Substitutions in a nanobody against a DUF1801 domain-containing protein

The target is a DUF1801 domain-containing protein from a Parcubacteria group bacterium.

Target sequence: MTLGELIEFLEKRDPEKVVPLGFNYPHSYRGYYDQLAFEPAPKIKVSEMLVCTRESLGETYIGYKGGEFKMDKWTKVWLAYYGETGEEIGPTLLKYMVGEI

Starting nanobody, numbered sequentially rather than by an antibody scheme: QVQLQESGGGLVQAGGSLRLSCVASGRISDDTIFVWFRQAPGKERKFVAAILDDFGIAAESVKGRFTISRDNAKNTVHLQMNSLKPEDTAVYYCHSYDVDTGEHYWGKGTQVTVSS

The predicted pose of the binder on its target:
Amino acid sequence: MTLGELIEFLEKRDPEKVVPLGFNYPHSYRGYYDQLAFEPAPKIKVSEMLVCTRESLGETYIGYKGGEFKMDKWTKVWLAYYGETGEEIGPTLLKYMVGEI
Amino acid sequence: QVQLQESGGGLVQAGGSLRLSCVASGRISDDTIFVWFRQAPGKERKFVAAILDDFGIAAESVKGRFTISRDNAKNTVHLQMNSLKPEDTAVYYCHSYDVDTGEHYWGKGTQVTVSS
């Protein structure tokens, strides 16, 4: 999904809900410099995930080969440690994280 | 200092099952995330599943077939692999991330080969 879609999804949830395995710590996604990754993060509130996603919006990163990339609402988002391939964030993964499936 | 040792790999026919184990030795914090990765020949290492405490997630490509679980009393993480396909053939790596120290640890891997 895109960064904009991720923010909208989280905005519809209880900001005080703590998820056992969520995400934080945005970085450029390995293999696609124009994409955004978040690291897995334990015991994190929905409000904290909202903060890190909103703060990433409009931020400029330097890509793997040195090009500048500005994150926007159309940027694809991933769950991955720095330098790892991880998993693209989608509706099914998010519903699982927030305990809806 | 943490050491990870995988076991349970082998040769299996398509549609079969395997159960991988990863035994962690050393000091493991309560907020350690365990992850299974796999790497097929000539391919990048890919995420398979992750677990913190009893809460696990899996990659979309293996969801419903693979289940990650943890036995906290024994510092052992399992990957139950069902309905195996030839495309699941890879070396499977156990990985741990200690949130408190920022340290990453890797096992040496275990080979899984799925024949058609």

All structures and effects on binding described here are computed, not measured in a laboratory.

1. What does Leu52Tyr, in the nanobody's CDR2, do to the starting design? Prediction: It is predicted to strengthen binding. Leucine rests against target Pro42, whereas tyrosine also reaches Leu21 and Lys43, and this wider coverage may explain the gain. Elsewhere, binder Phe47 gains a backbone hydrogen bond to target Thr85, while binder Glu44 loses contact with that threonine and binder Asp53 loses its salt bridge to target Lys43. This mutant becomes the incumbent, the design on which further substitutions are made.

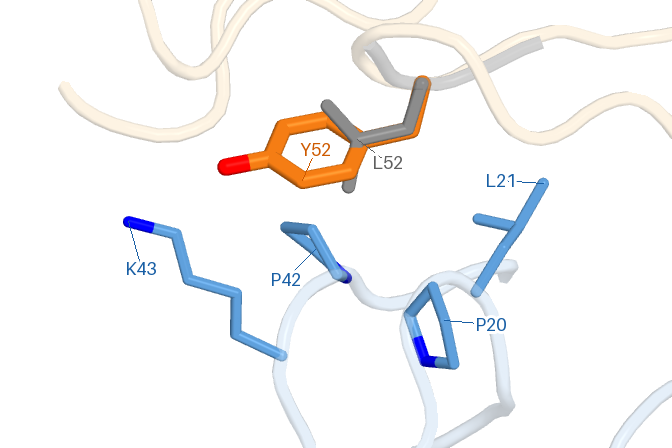
Leu52Tyr, with the old side chain in gray, the new one in orange, and target Pro20, Leu21, Pro42 and Lys43 in blue. Throughout, dashed lines are the polar contacts of just the one model drawn; the text counts only contacts that most of the models share.

2. How does Tyr52Asp, at the same position, compare with the incumbent? Prediction: Binding is predicted to weaken greatly. Tyrosine lies against target Leu21, Pro42 and Lys43, but the mutant cannot be placed reliably on the target. Despite the nearby lysine, a short, charged side chain probably suits this largely nonpolar patch poorly. Tyr52 stays.

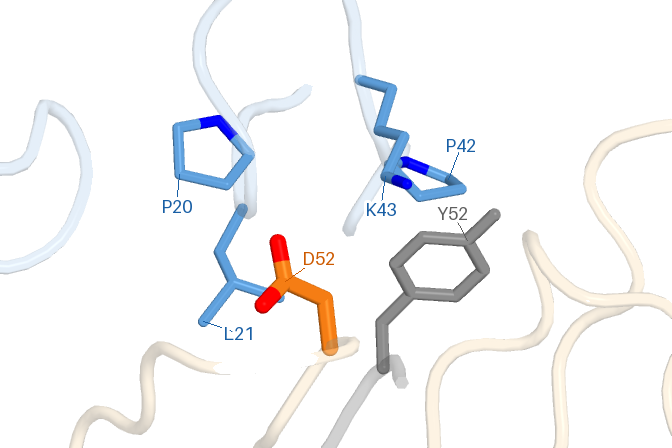
Tyr52Asp beside target Pro20, Leu21, Pro42 and Lys43.

3. What follows from Ala50Pro in CDR2? Prediction: The substitution is predicted to weaken binding sharply. Alanine only grazes target Leu21, so its contacts do not explain why the mutant lacks a dependable binding mode. Proline removes a backbone hydrogen-bond donor and restricts the chain, which may distort CDR2. Ala50 is kept.

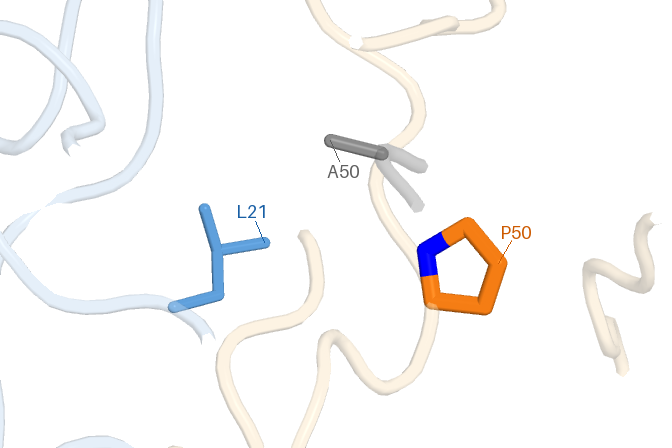
Ala50Pro near target Leu21, with the mutant laid onto the incumbent's pose.

4. What happens when Asp30Ser in CDR1, Tyr52Leu in CDR2 and His104Arg in CDR3 are combined? Prediction: Together they are predicted to weaken binding greatly. In the incumbent, Asp30 has no lasting target contact, Tyr52 covers target Leu21, Pro42 and Lys43, and His104 leans on target Tyr81. No trustworthy complex emerges for the mutant. Losing a ring at position 52 or 104 could matter, but the effects cannot be separated, and none of the substitutions is adopted.

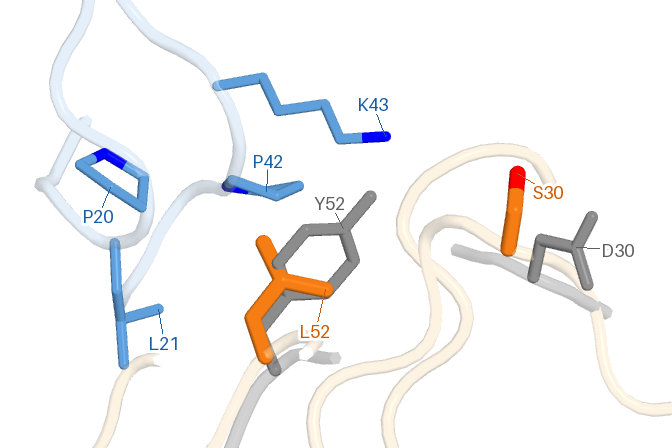
Tyr52Leu and Asp30Ser with target Pro20, Leu21, Pro42 and Lys43.

5. How does the nanobody fare with Phe55Trp in CDR2 plus Tyr97Trp and Val99Arg in CDR3? Prediction: Much weaker binding is predicted. Binder Phe55 sits against target Pro20, Leu21 and Tyr96, binder Tyr97 against target Tyr81, and binder Val99 against target Pro42. Every replacement is larger, so crowding is plausible, although the mutant's placement is too uncertain to locate a clash. The incumbent stands.

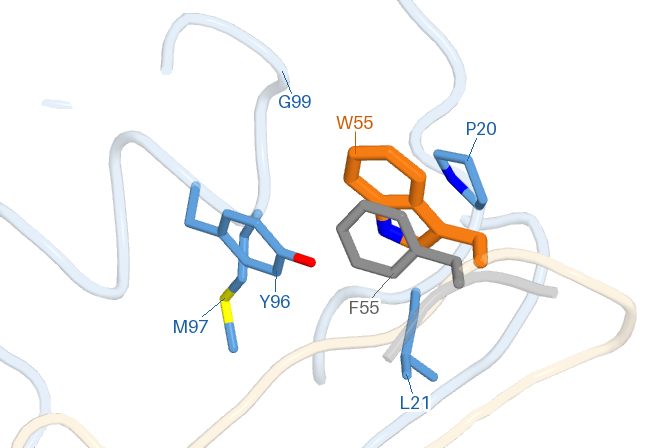
Phe55Trp with target Pro20, Leu21, Tyr96, Met97 and Gly99.

6. What does Tyr97Trp do by itself? Prediction: It is predicted to weaken binding. Tryptophan keeps the contact with target Tyr81 and adds Pro40, while binder Val35 and Glu44 come to touch target Tyr81 and Thr85, respectively. These added contacts do not explain the loss, and they show that touching more of the target need not improve a design. Tyr97 remains.

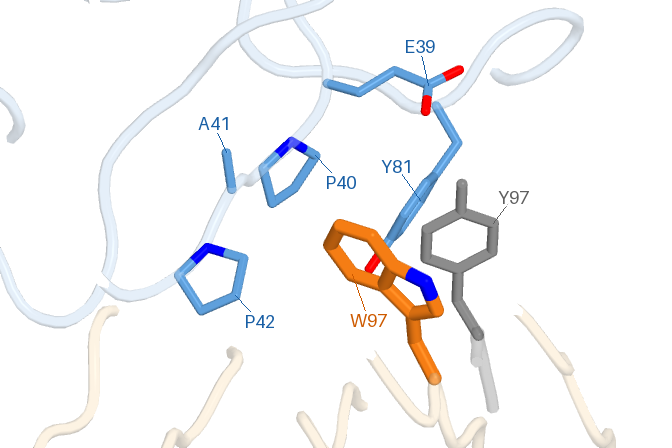
Tyr97Trp among target Glu39, Pro40, Ala41, Pro42 and Tyr81.

7. What is the effect of Ala59Asp in CDR2? Prediction: This substitution is predicted to weaken binding severely. Alanine just brushes target Glu87, and with aspartate the nanobody has no well-defined position on the target. A likely reason is repulsion between the new carboxylate and that glutamate. The mutant is set aside.

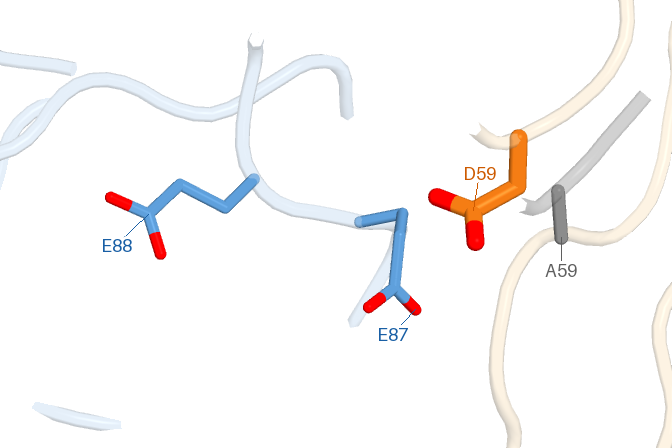
Ala59Asp near target Glu87 and Glu88.

8. How does Phe55Ile in CDR2 affect the design? Prediction: Binding is predicted to weaken greatly. The phenyl ring nestles against target Pro20, Leu21 and Tyr96, whereas the isoleucine mutant yields no reliable complex. Hydrophobicity alone seems insufficient here, perhaps because a branched side chain lacks the ring's reach and flat face. Phe55 is retained.

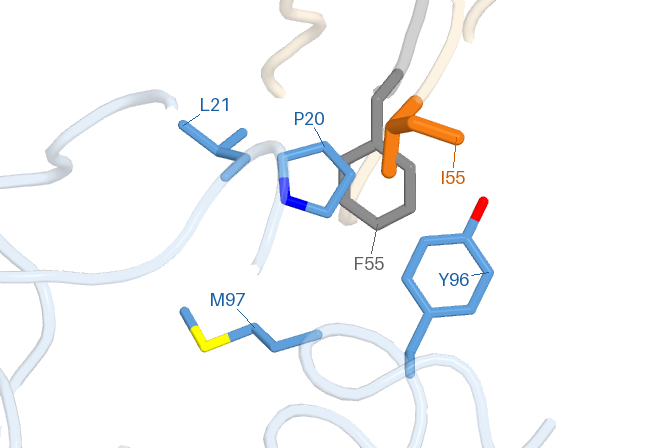
Phe55Ile with target Pro20, Leu21, Tyr96 and Met97.

9. What comes of Tyr52Leu and Ile57Ser in CDR2 together with Val99Asp in CDR3? Prediction: The combination is predicted to weaken binding sharply. The incumbent's Ile57 meets target Leu21, Leu93 and Tyr96, and its Tyr52 and Val99 both touch target Pro42. The mutant's contacts cannot be assigned with confidence. Serine and aspartate probably match these nonpolar surfaces poorly, though no single substitution can be blamed. The incumbent is unchanged.

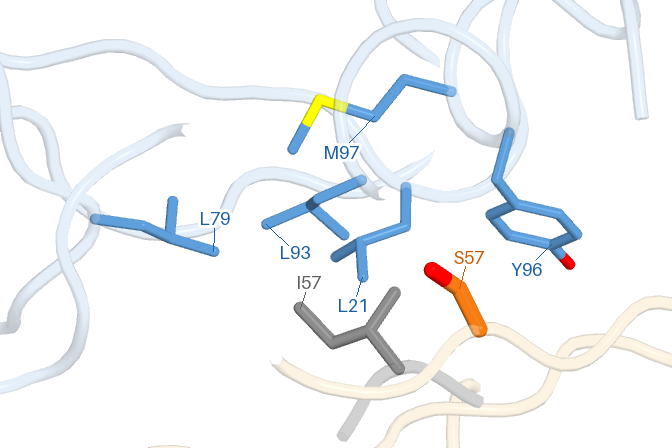
Ile57Ser with target Leu21, Leu79, Leu93, Tyr96 and Met97.

10. What does Ile33Tyr in CDR1 do? Prediction: It is predicted to weaken binding by a wide margin. Isoleucine fits against target Leu21 and Pro40, and no convincing bound arrangement is found with tyrosine. The space may be too tight for a long ring with a polar tip. Ile33 stays.

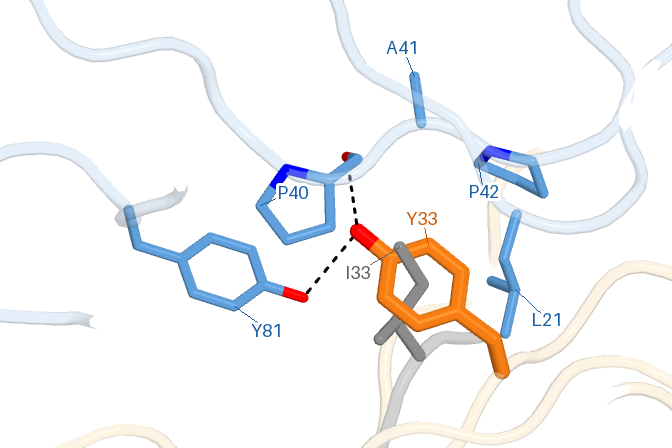
Ile33Tyr with target Leu21, Pro40, Ala41, Pro42 and Tyr81.

11. How does Phe55Tyr, which adds a hydroxyl in CDR2, fare? Prediction: Binding is predicted to weaken. The ring still meets target Pro20, Leu21 and Tyr96, now touches Met97, and hydrogen-bonds to the backbone of Tyr96 and Met97. Binder Ile33, Glu44 and Ala59 gain contacts with target Pro42, Thr85 and Glu87, respectively, but binder Phe47 loses its backbone hydrogen bond to Thr85. That loss, or the cost of stripping water from the hydroxyl, may outweigh the gains. Phenylalanine is kept.

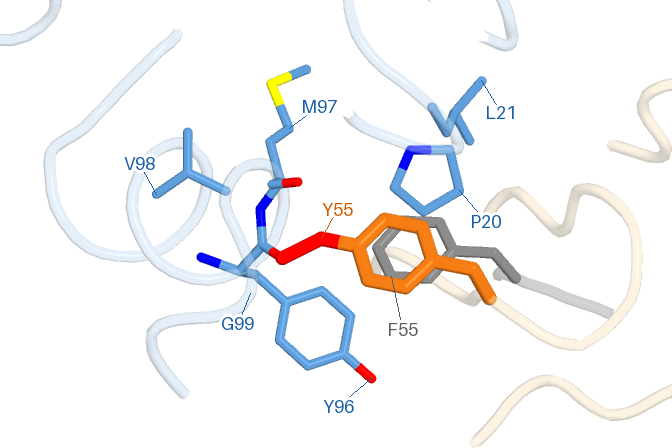
Phe55Tyr with target Pro20, Leu21, Tyr96, Met97, Val98 and Gly99.

12. What results from Val99Ile in CDR3? Prediction: The substitution is predicted to weaken binding. Both side chains rest on target Pro42 and nothing else is gained or lost, so the contacts leave this outcome unexplained. Val99 remains.

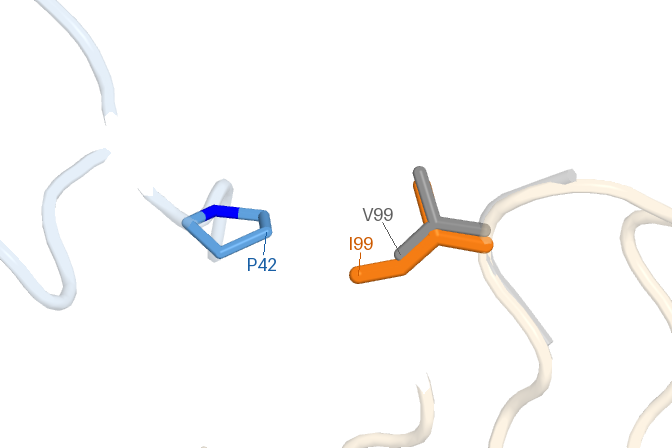
Val99Ile beside target Pro42.

13. How do Ile33Tyr, Phe55Trp and Tyr97Leu, one in each CDR, act together? Prediction: They are predicted to weaken binding greatly. The original residues touch target Pro20, Leu21, Pro40, Tyr81 and Tyr96 between them, while the mutant has no credible placement. Ile33Tyr did similar harm alone and could be sufficient, which leaves the roles of the other substitutions unknown. The incumbent holds.

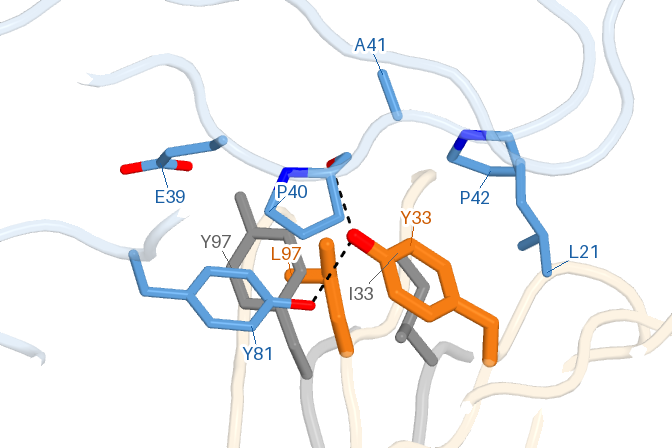
Ile33Tyr and Tyr97Leu with target Leu21, Glu39, Pro40, Ala41, Pro42 and Tyr81.

14. What happens when Asp30Ser in CDR1 and Tyr52Leu in CDR2 accompany Tyr97Lys in CDR3? Prediction: This set is predicted to strengthen binding greatly. Binder Lys97 preserves the contact with target Tyr81 and adds a salt bridge to target Glu39, as suits a hydrocarbon chain ending in a positive charge. Binder Ser30 makes a backbone hydrogen bond to target Lys43, where aspartate had no steady partner, and binder Leu52 covers target Leu21, Pro42 and Lys43 as tyrosine did. Binder Asp31 and Ile33 gain contact with target Pro42, and Ile33 with target Ala41, while binder Ile57 leaves target Leu21. Mutant 4 shared Asp30Ser and Tyr52Leu, so the contrast points to gaining Lys97, keeping His104, or both. All three substitutions pass into the new incumbent.

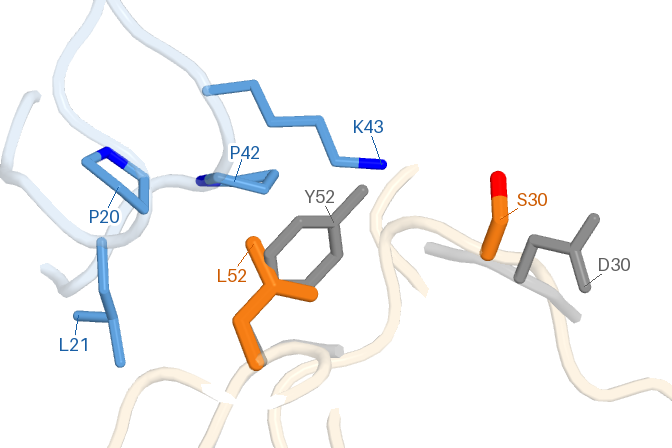
Tyr52Leu and Asp30Ser beside target Pro20, Leu21, Pro42 and Lys43.

15. What does His95Tyr in CDR3 do to this incumbent? Prediction: It is predicted to leave binding about the same. Either ring lies against target Tyr81. Binder Ile57 regains target Leu21, while binder Ile33, Leu52 and His104 lose touch with target Pro42, Leu21 and Tyr81, respectively. The rearrangement brings no clear advantage, so His95 stays.

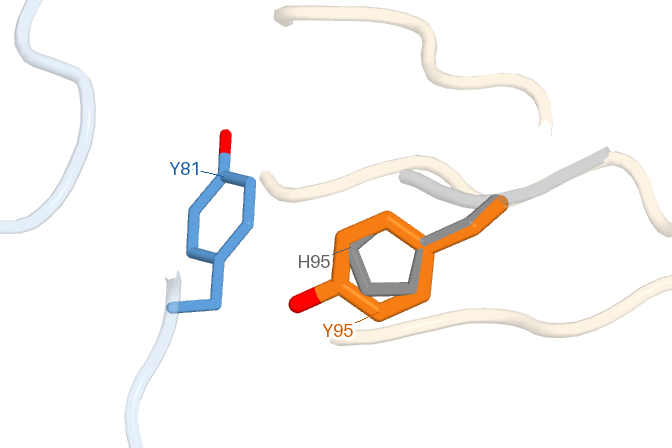
His95Tyr next to target Tyr81.

16. What follows from Ser30Asp in CDR1 with Leu52Asp and Ile57Val in CDR2? Prediction: Binding is predicted to weaken severely. The substitutions affect the incumbent's hydrogen bond from Ser30 to target Lys43, its Leu52 contacts around target Pro42, and its Ile57 contacts with target Leu93 and Tyr96. The resulting complex is too uncertain to interpret. Aspartate at position 52 is a likely contributor, given mutant 2, and none of these changes is carried forward.

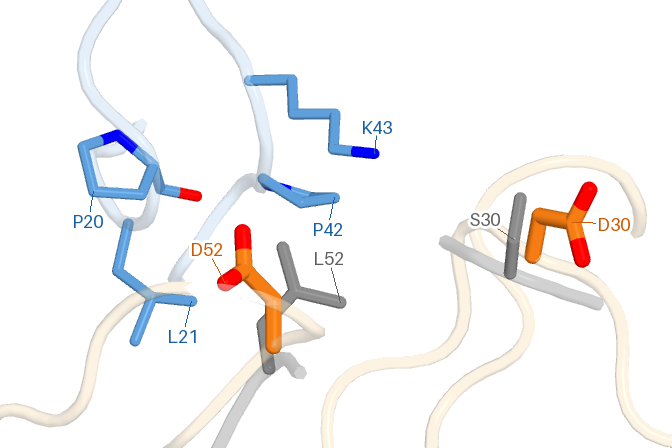
Leu52Asp and Ser30Asp with target Pro20, Leu21, Pro42 and Lys43.

17. How does the design respond to Asp31Ser and Ile33His in CDR1 plus Ala59Ser in CDR2? Prediction: Far weaker binding is predicted. The incumbent's Asp31 forms a salt bridge with target Lys43, its Ile33 meets target Leu21, Pro40, Ala41 and Pro42, and its Ala59 skims target Glu87. No dependable complex is found for the mutant. Removing the charge and placing a polar ring on a nonpolar patch could each contribute. The incumbent is retained.

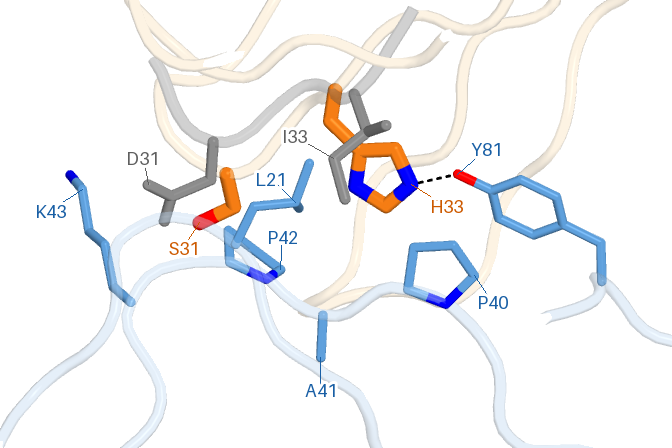
Ile33His and Asp31Ser with target Leu21, Pro40, Ala41, Pro42, Lys43 and Tyr81.

18. What is the joint effect of Ile33Val in CDR1 with Gly56Ala and Ala59Met in CDR2? Prediction: They are predicted to weaken binding greatly. Valine shortens the side chain facing target Leu21 and Pro40 through Pro42, alanine may disturb glycine's backbone hydrogen bond to target Tyr96, and methionine adds bulk near target Glu87. With no reliable placement and all three changed at once, the cause stays open. The incumbent stands.

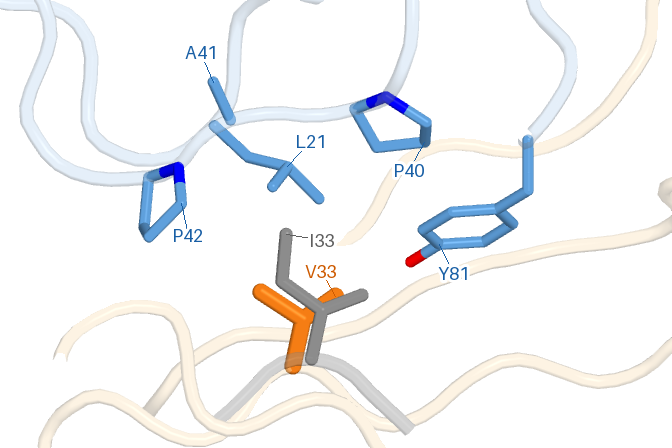
Ile33Val with target Leu21, Pro40, Ala41, Pro42 and Tyr81.

The best design overall is mutant 14, which has a confidently modelled interface and is predicted to bind far more strongly than the start. Because position 52 has returned to leucine, it differs from the start only by Asp30Ser and Tyr97Lys.

Final sequence: QVQLQESGGGLVQAGGSLRLSCVASGRISSDTIFVWFRQAPGKERKFVAAILDDFGIAAESVKGRFTISRDNAKNTVHLQMNSLKPEDTAVYYCHSKDVDTGEHYWGKGTQVTVSS

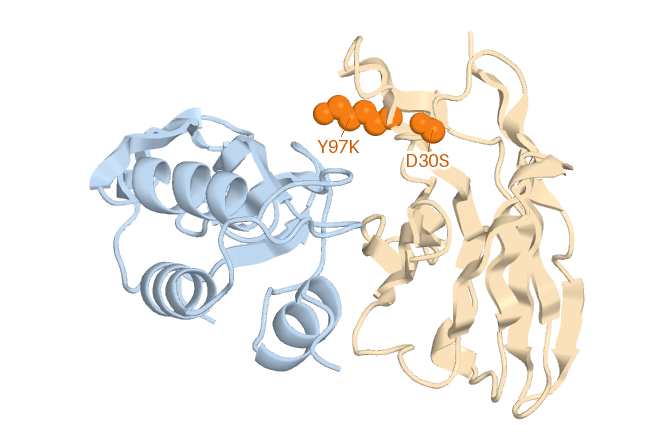
The final complex, with the target in pale blue, the nanobody in pale orange, and its Ser30 and Lys97 side chains as orange spheres.

Against this target, the predictions favor a closely fitted nonpolar core. Binder Ile33 covers target Leu21 and Pro40 through Pro42, with leucine or tyrosine at binder position 52 alongside. Binder Phe55 and Ile57 meet the target helix around Tyr96, to which binder Gly56 makes a backbone hydrogen bond.

Around that core, the predictions favor complementary charges: binder Lys97 with target Glu39, binder Asp31 and Asp53 with target Lys43, and framework Glu44 and Arg45 with target Arg30 and Glu84, respectively. Neutral binder Ser30 also engages target Lys43, although neither it nor Lys97 is tested alone. Target Tyr81 is met by binder Lys97, His104 and a histidine or tyrosine at position 95. Framework Phe37, Phe47 and Trp106, never varied, lie along the target loop from Glu84 to Glu87.

On the binder, the predictions disfavor aspartate at 52 or 59, proline at 50, tyrosine at 33, isoleucine or tyrosine at 55, tryptophan at 97 and isoleucine at 99. Matching the target's shape and charge appears to count for more than simply adding contacts.